The target was inorganic diphosphatase from the fungus Sphaerobolus stellatus, possibly a single domain of the enzyme. Its binding site was a largely helical surface, with hydrophobic side chains bordered by charged ones.

Target sequence: MATFLAPFVKGYAFSDAKLASKFKFDPSDRGKANICVDAILKTALPDDAYVSVTPGYLDDKQEIVAVIILDDDFDKERLQKKPLPPLDPSIERIMEVLDGPGVWEKL

Starting nanobody (VHH): EVQLVESGGGLVQAGESLRLSCAASGSISNAFLVGWYRQPPGKQREGVAAILESGIILYAESVKGRFAISKANAKNTVYLQMNSLRPEDTAVYYCKVVLDEDFYWGQGTQVTVSS

Predicted starting complex, target first:
Amino acid sequence: MATFLAPFVKGYAFSDAKLASKFKFDPSDRGKANICVDAILKTALPDDAYVSVTPGYLDDKQEIVAVIILDDDFDKERLQKKPLPPLDPSIERIMEVLDGPGVWEKL
Amino acid sequence: EVQLVESGGGLVQAGESLRLSCAASGSISNAFLVGWYRQPPGKQREGVAAILESGIILYAESVKGRFAISKANAKNTVYLQMNSLRPEDTAVYYCKVVLDEDFYWGQGTQVTVSS
Repeated sequence: MATFLAPFVKGYAFSDAKLASKFKFDPSDRGKANICVDAILKTALPDDAYVSVTPGYLDDKQEIVAVIILDDDFDKERLQKKPLPPLDPSIERIMEVLDGPGVWEKL
Repeated sequence: EVQLVESGGGLVQAGESLRLSCAASGSISNAFLVGWYRQPPGKQREGVAAILESGIILYAESVKGRFAISKANAKNTVYLQMNSLRPEDTAVYYCKVVLDEDFYWGQGTQVTVSS
């Protein structure tokens, strides 16, 4: 079920560089990065987790990145100042391949 | 082209074990990912276990400690040992292999766990 989201989202993004280091592939290989992200999402995150993944923008520069979304807001600065909720153990277990926390403008 | 054939499914009682096999028609020693996925009745296909080329193994939280994935390169076969089975493990189980950027799926084997 799709959740309504405001244009700015806060959470953690999968890092191509960290994925490549952990899973031993060329960091420029977006195909392998996507395979790893899909495998992690399908195994490491439970079905009932409120985690959404979306491509987004960083500082007006388009960047297609898979973001685990934990909060959203119509006001970017307000969102940046909000604390995130306590980290779900499923997300904590994969933190080594995540960057963040951060705020992205949703595509 | 690689073909994948799963076997080892069946009807078992809760608490029992099954071992699934996935025989590949060609070499899987260089596969980037080999894995097991399942589709429970009325639900979407979900991941169960995967072995990445790095040697790292991923498990769904619901099966950790009960299931074990392995790969026998000499036999071109992927295994899933399923212990302490529960009714919730009832599903069609599929083998997946990612090789040379191509994705291969088996046709599935039914596992039914009765209480």

All structures and effects described here were model-based predictions, untested by experiment. Residues are numbered sequentially along each chain, not by an antibody scheme.

The nanobody's binding loops, CDR1 to CDR3, covered target residues Lys22 to Phe25 and a helical stretch bearing Lys32, Ile35, Cys36 and Ala39, while its framework reached target Lys42 and Arg93. Each design mutated the parent, the best nanobody so far, and its mutations were carried forward only if it became the new parent.

## Design 1: Leu58Ala

Leu58 in CDR2 rested against target Ala39. The Leu58Ala variant was predicted to bind far worse than the parent. No reliable binding geometry emerged, but a lone methyl group was probably too short to reach the helix.

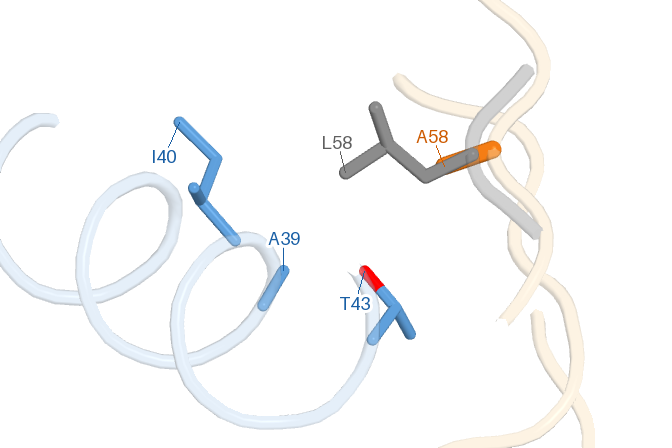
Leu58Ala overlaid on the parent's pose, with the old side chain gray, the new one orange, and target Ala39, Ile40 and Thr43 blue. Here and below, any dashes link polar atoms that lie close in one sampled model; some don't hold up in repeat predictions, and the text doesn't count them.

## Design 2: Leu58Lys

Leu58Lys placed a long, charged side chain at the same contact with target Ala39. Predicted affinity fell steeply relative to the parent, and the binder could not be placed confidently. Length alone seemed insufficient, perhaps because burying a charge is costly.

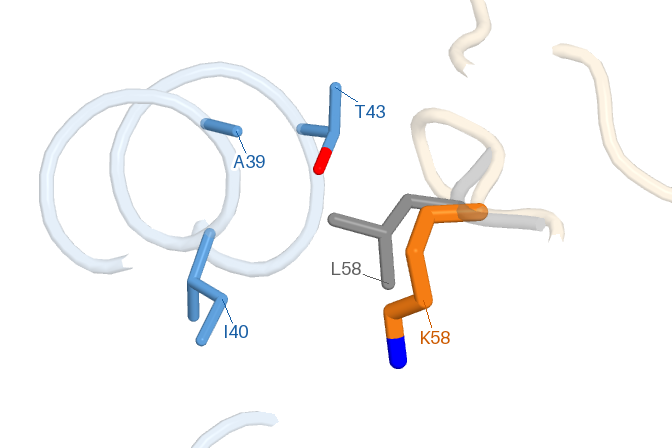
Leu58Lys overlaid on the parent's pose beside target Ala39, Ile40 and Thr43.

## Design 3: Tyr59Lys and Phe103Met

Tyr59 in CDR2 only grazed target Thr43, while Phe103 in CDR3 lay against target Ile35. If Tyr59Lys and Phe103Met were made together, binding would be expected to improve, and this design became the parent. Lys59 still grazed the threonine, and Met103 made no consistent contact. The contacts did not explain the gain, and neither mutation could be credited alone.

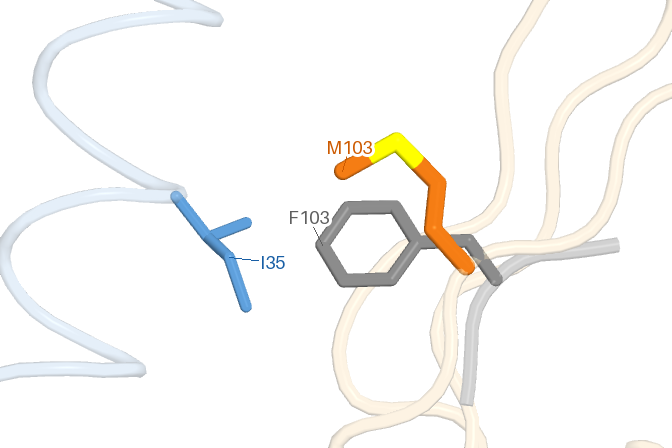
Phe103Met with target Ile35.

## Design 4: Phe32Lys and Leu58Phe

Phe32 in CDR1 nestled among target Phe25, Lys32, Ile35 and Cys36, while binder Leu58 now touched target Phe23, Ala39 and Ile40. The variant combining Phe32Lys and Leu58Phe was predicted to bind far worse. It had no dependable pose, and either charge in a nonpolar patch or crowding at position 58 could have been responsible.

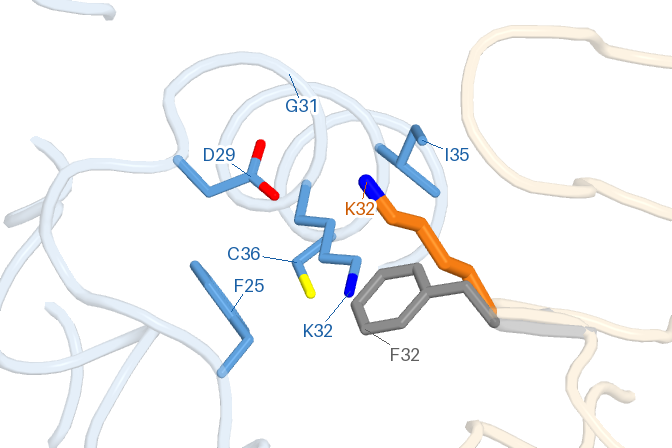
Phe32Lys overlaid on the parent's pose near target Phe25, Lys32, Ile35 and Cys36.

## Design 5: Phe32Asn

Phe32Asn replaced the ring between target Phe25 and Ile35 with a small, neutral amide. Computed affinity dropped sharply, and no convincing complex formed. Losing the ring's broad packing surface was apparently damaging even without an added charge.

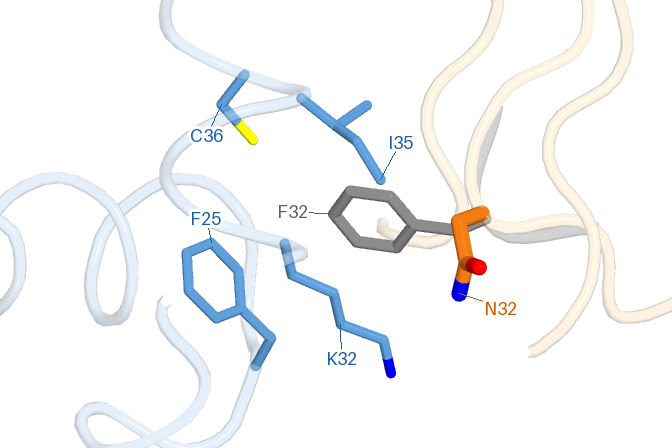
Phe32Asn overlaid on the parent's pose among target Phe25, Lys32, Ile35 and Cys36.

## Design 6: Leu33Thr

Leu33 in CDR1 leaned on target Ile35. Were Leu33Thr introduced, binding would be expected to suffer severely. The pose became uncertain, possibly because the shorter, more polar threonine covered the isoleucine poorly.

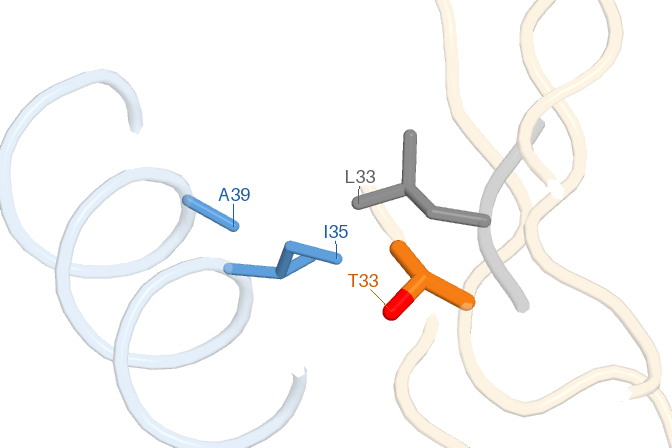
Leu33Thr with target Ile35 and Ala39.

## Design 7: Val98Tyr

Val98 in CDR3 also touched target Ile35. The Val98Tyr variant was predicted to bind better and became the parent. Tyrosine kept that contact, and binder Glu101 no longer lay close to target Asp29. Relief of repulsion between these two negative charges may have contributed.

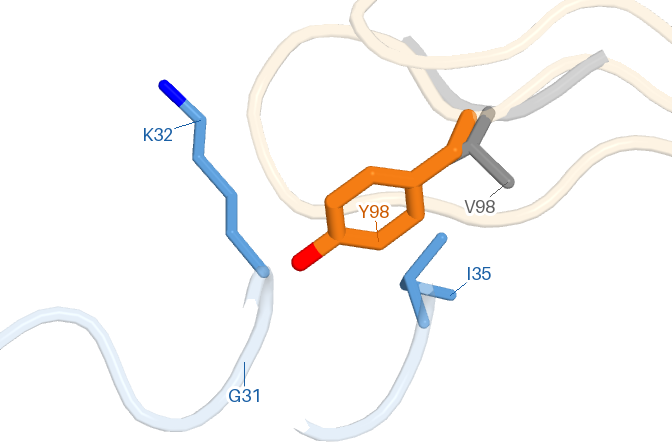
Val98Tyr with target Gly31, Lys32 and Ile35.

## Design 8: Leu58Thr

In this parent, Leu58 contacted target Ala39 and Ile40. Following Leu58Thr, predicted affinity decreased greatly. Threonine formed a hydrogen bond to target Thr43 but lost the nonpolar packing. This was probably a poor trade, since an interface hydrogen bond largely replaces one already made with water.

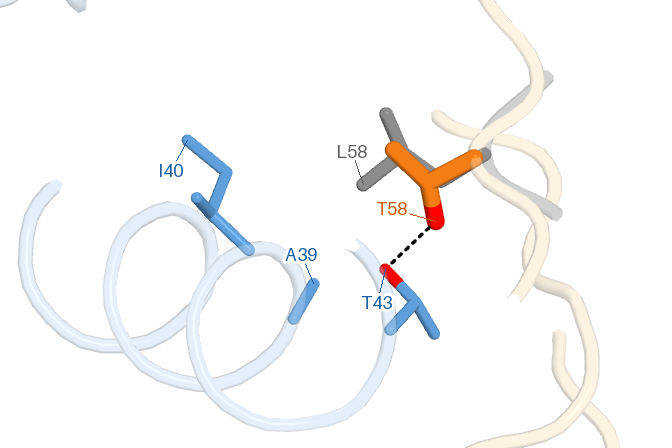
Leu58Thr with target Ala39, Ile40 and Thr43.

## Design 9: Phe32Lys and Leu52Arg

Binder Phe32 filled the patch beside target Phe25, and Leu52 in CDR2 met target Phe23. If Phe32Lys and Leu52Arg were combined, predicted binding would be badly compromised. No reliable pose remained. Both mutations put positive charge at hydrophobic contacts, a plausible cause, though their effects could not be separated.

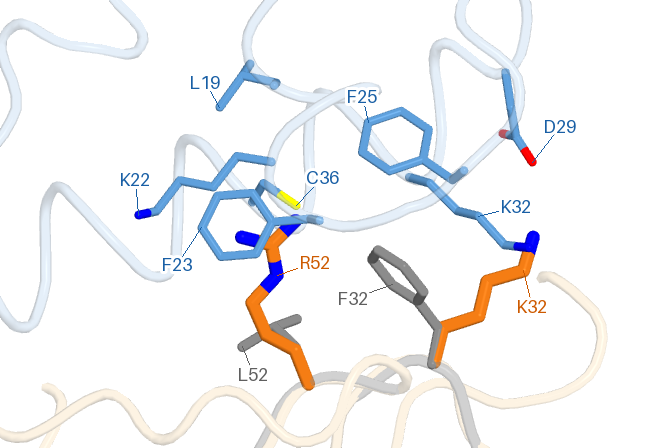
Phe32Lys and Leu52Arg overlaid on the parent's pose near target Phe23, Phe25, Lys32 and Cys36.

## Design 10: Glu53Tyr

Glu53 in CDR2 merely brushed target Lys32. The Glu53Tyr variant bound far worse in the prediction, and tyrosine found no lasting contact. Packing did not explain so large a loss, although glutamate may have attracted the lysine from a distance.

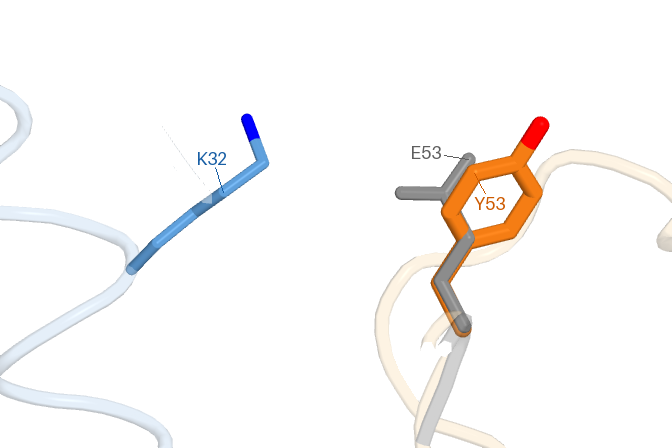
Glu53Tyr with target Lys32.

## Design 11: Leu52Gln

Leu52Gln put an amide where leucine had met target Phe23. Modelled affinity fell far below the parent's. Glutamine still touched that phenylalanine and hydrogen-bonded to its backbone. Elsewhere, binder Leu33 gained contact with target Ala39, while binder Glu61 lost its packing against target Arg93. The new bond probably failed to repay the cost of stripping water from the amide.

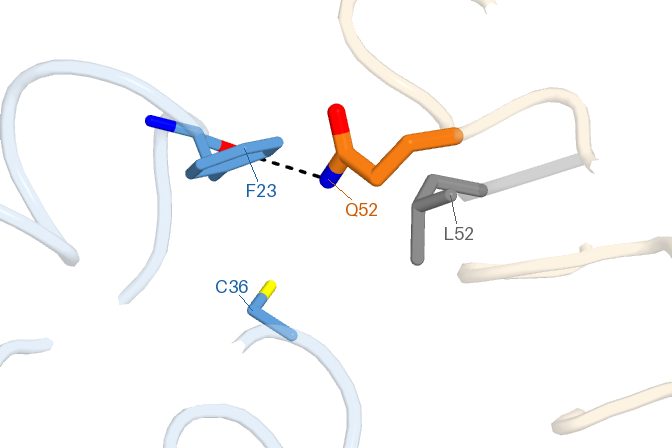
Leu52Gln with target Phe23 and Cys36.

## Design 12: Ser54Ala and Tyr98Phe

Ser54Ala and Tyr98Phe each removed a hydroxyl group, one in CDR2 beside target Phe23 and Lys24, the other in CDR3 beside target Ile35. With both made, binding would be expected to weaken greatly. Ala54 kept only the lysine contact, while Phe98 stayed on the isoleucine. Like charges also drew together, binder Lys64 with target Arg93 and binder Glu101 with target Asp29. Lost packing and added repulsion may both have mattered, but neither mutation was tested alone.

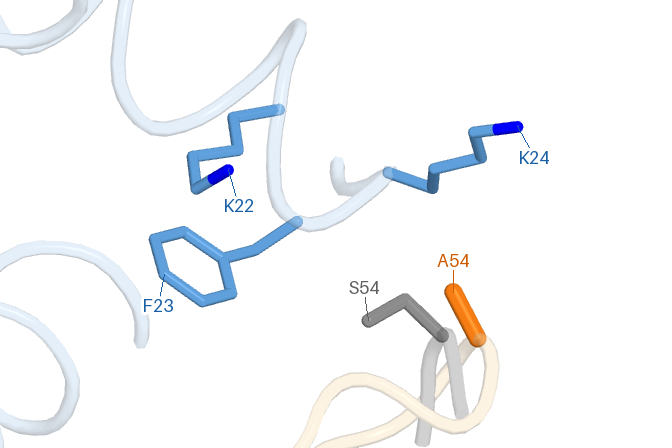
Ser54Ala with target Lys22, Phe23 and Lys24.

## Design 13: Phe32Tyr and Lys59Tyr

Phe32Tyr added a hydroxyl to the ring beside target Phe25, and Lys59Tyr restored the original residue at the glancing contact with target Thr43. This variant was predicted to bind far worse. Binder Tyr32 retained the packing and added a hydrogen bond to the backbone of target Phe23, while Tyr59 remained marginal. The contacts explained neither the loss nor which mutation caused it.

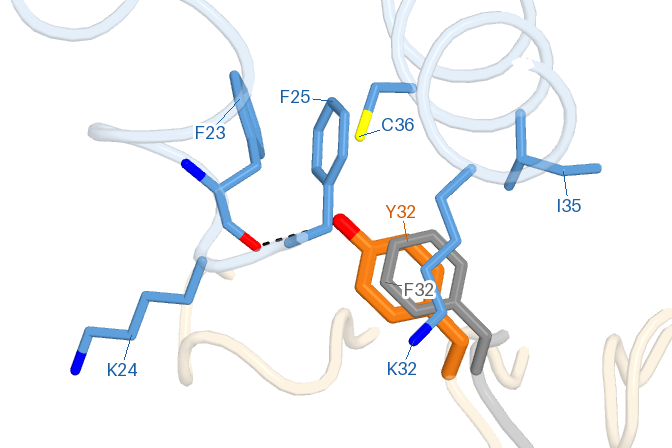
Phe32Tyr with target Phe23, Phe25, Lys32, Ile35 and Cys36.

## Design 14: Ser54Arg and Ile56Leu

In CDR2, Ser54 adjoined target Phe23 and Lys24, and Ile56 lay on target Lys22 and Phe23. After Ser54Arg and Ile56Leu, computed affinity decreased steeply, with no trustworthy pose. A bulky positive residue near two lysines could have been unfavorable, as could the altered branching at position 56.

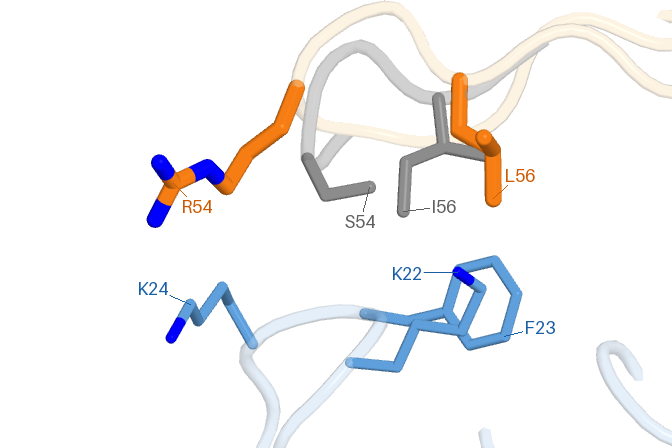
Ser54Arg and Ile56Leu with target Lys22, Phe23 and Lys24.

## Design 15: Leu58Lys

Leu58Lys recurred in the current parent, where leucine covered target Ala39 and Ile40. If it were made here, predicted binding would again be severely impaired. The binder could not be positioned reliably, suggesting that the intervening mutations had not made this patch tolerant of charge.

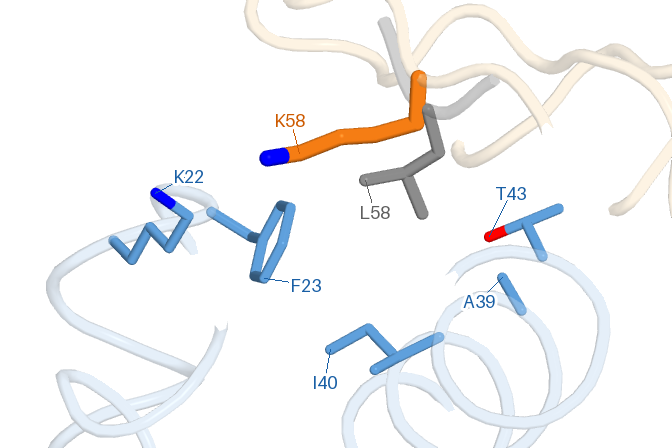
Leu58Lys overlaid on the parent's pose near target Phe23, Ala39, Ile40 and Thr43.

## Design 16: Phe32Val

Phe32Val exchanged the ring between target Phe25 and Ile35 for a small, branched hydrocarbon. The variant was modelled as binding far worse and lacked a well-defined pose. Valine, though nonpolar, probably left too much space unfilled.

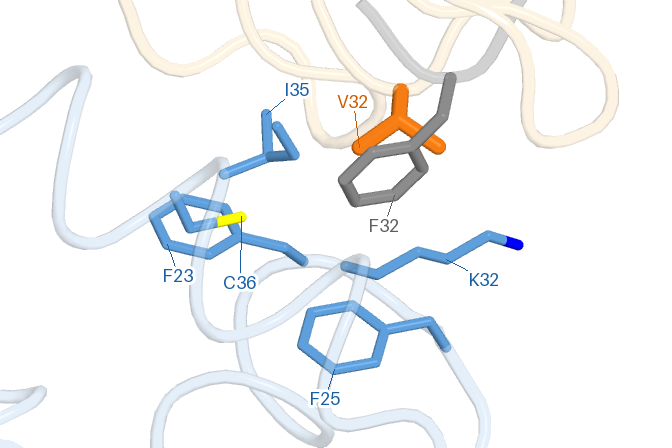
Phe32Val with target Phe25, Lys32, Ile35 and Cys36.

## Design 17: Phe32Leu

Phe32Leu placed a larger aliphatic side chain in the same patch. Predicted affinity again dropped sharply, leaving the pose unresolved. Together with the asparagine and valine results, this suggested that the site needed phenylalanine's size and flat shape as well as its hydrophobicity.

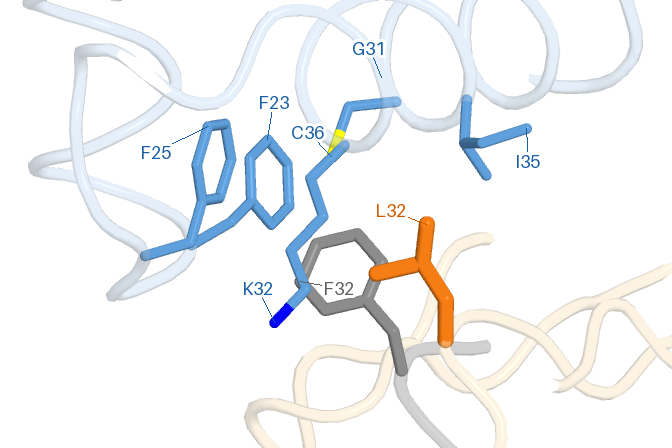
Phe32Leu with target Phe25, Lys32, Ile35 and Cys36.

## Design 18: Leu52Phe

Binder Leu52 touched target Phe23. If Leu52Phe were made, binding would be expected to improve, and this design became the parent. The ring kept that contact and also reached target Cys36 and Ala39. The extra nonpolar packing probably outweighed any repulsion from binder Lys64, which now lay near target Arg93.

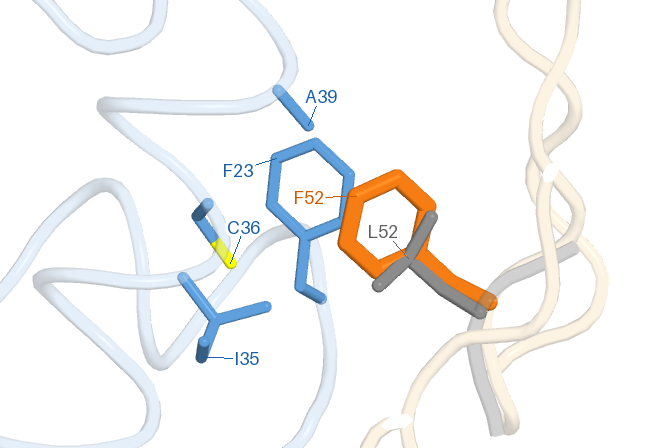
Leu52Phe with target Phe23, Ile35, Cys36 and Ala39.

## Design 19: Tyr98Asn

Tyr98 in CDR3 rested on target Ile35. The Tyr98Asn variant was predicted to bind about as well as the parent, which was retained. Asparagine preserved the contact, and binder Lys64 was no longer near target Arg93. An aromatic ring therefore seemed dispensable at position 98.

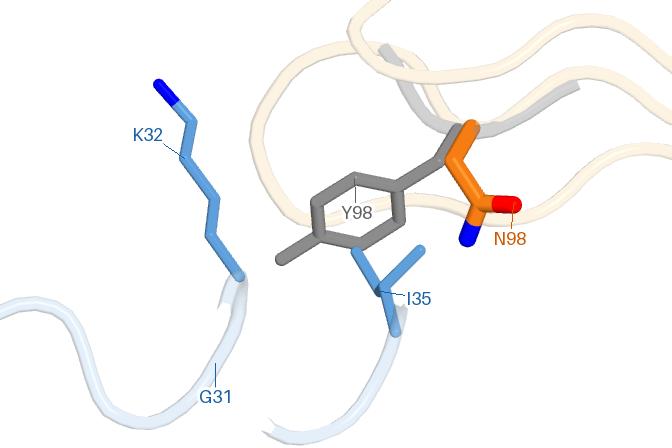
Tyr98Asn with target Gly31, Lys32 and Ile35.

## The final design and the target's preferences

Design 18 was the best overall, carrying Leu52Phe, Tyr59Lys, Val98Tyr and Phe103Met. It was predicted to bind far better than the starting nanobody, with moderate confidence in its interface.

Final sequence: EVQLVESGGGLVQAGESLRLSCAASGSISNAFLVGWYRQPPGKQREGVAAIFESGIILKAESVKGRFAISKANAKNTVYLQMNSLRPEDTAVYYCKVYLDEDMYWGQGTQVTVSS

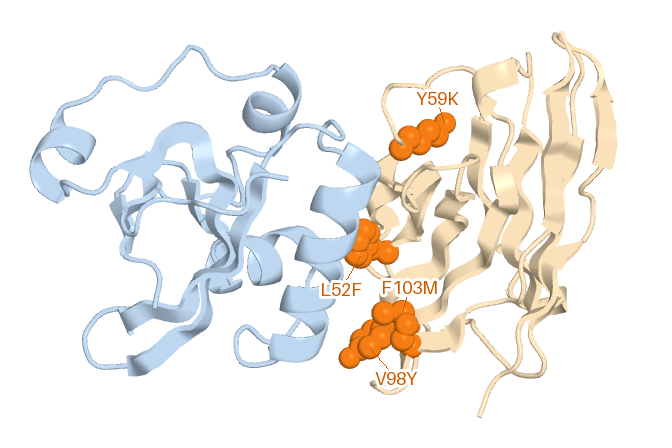
The final complex, with the target pale blue, the binder pale orange and side chains changed from the start as orange spheres.

The predictions favored a hydrophobic center on the binder: Phe32 between target Phe25 and the helix, Leu33 on target Ile35, Phe52 spanning target Phe23, Cys36 and Ala39, and Leu58 over target Ala39, Ile40 and Thr43. Binder position 98 accepted tyrosine or asparagine. Around this center, binder Glu61 and Lys96 formed salt bridges with target Arg93 and Asp38, respectively, and binder Tyr37 and Gly47 held target Lys42, although none of these positions was varied.

The predictions also favored keeping binder Glu53 and, on the weaker evidence of paired mutations, Ser54 and Ile56. They argued against smaller, polar or charged side chains at binder positions 32, 33, 52 and 58, even where the replacement offered a new hydrogen bond.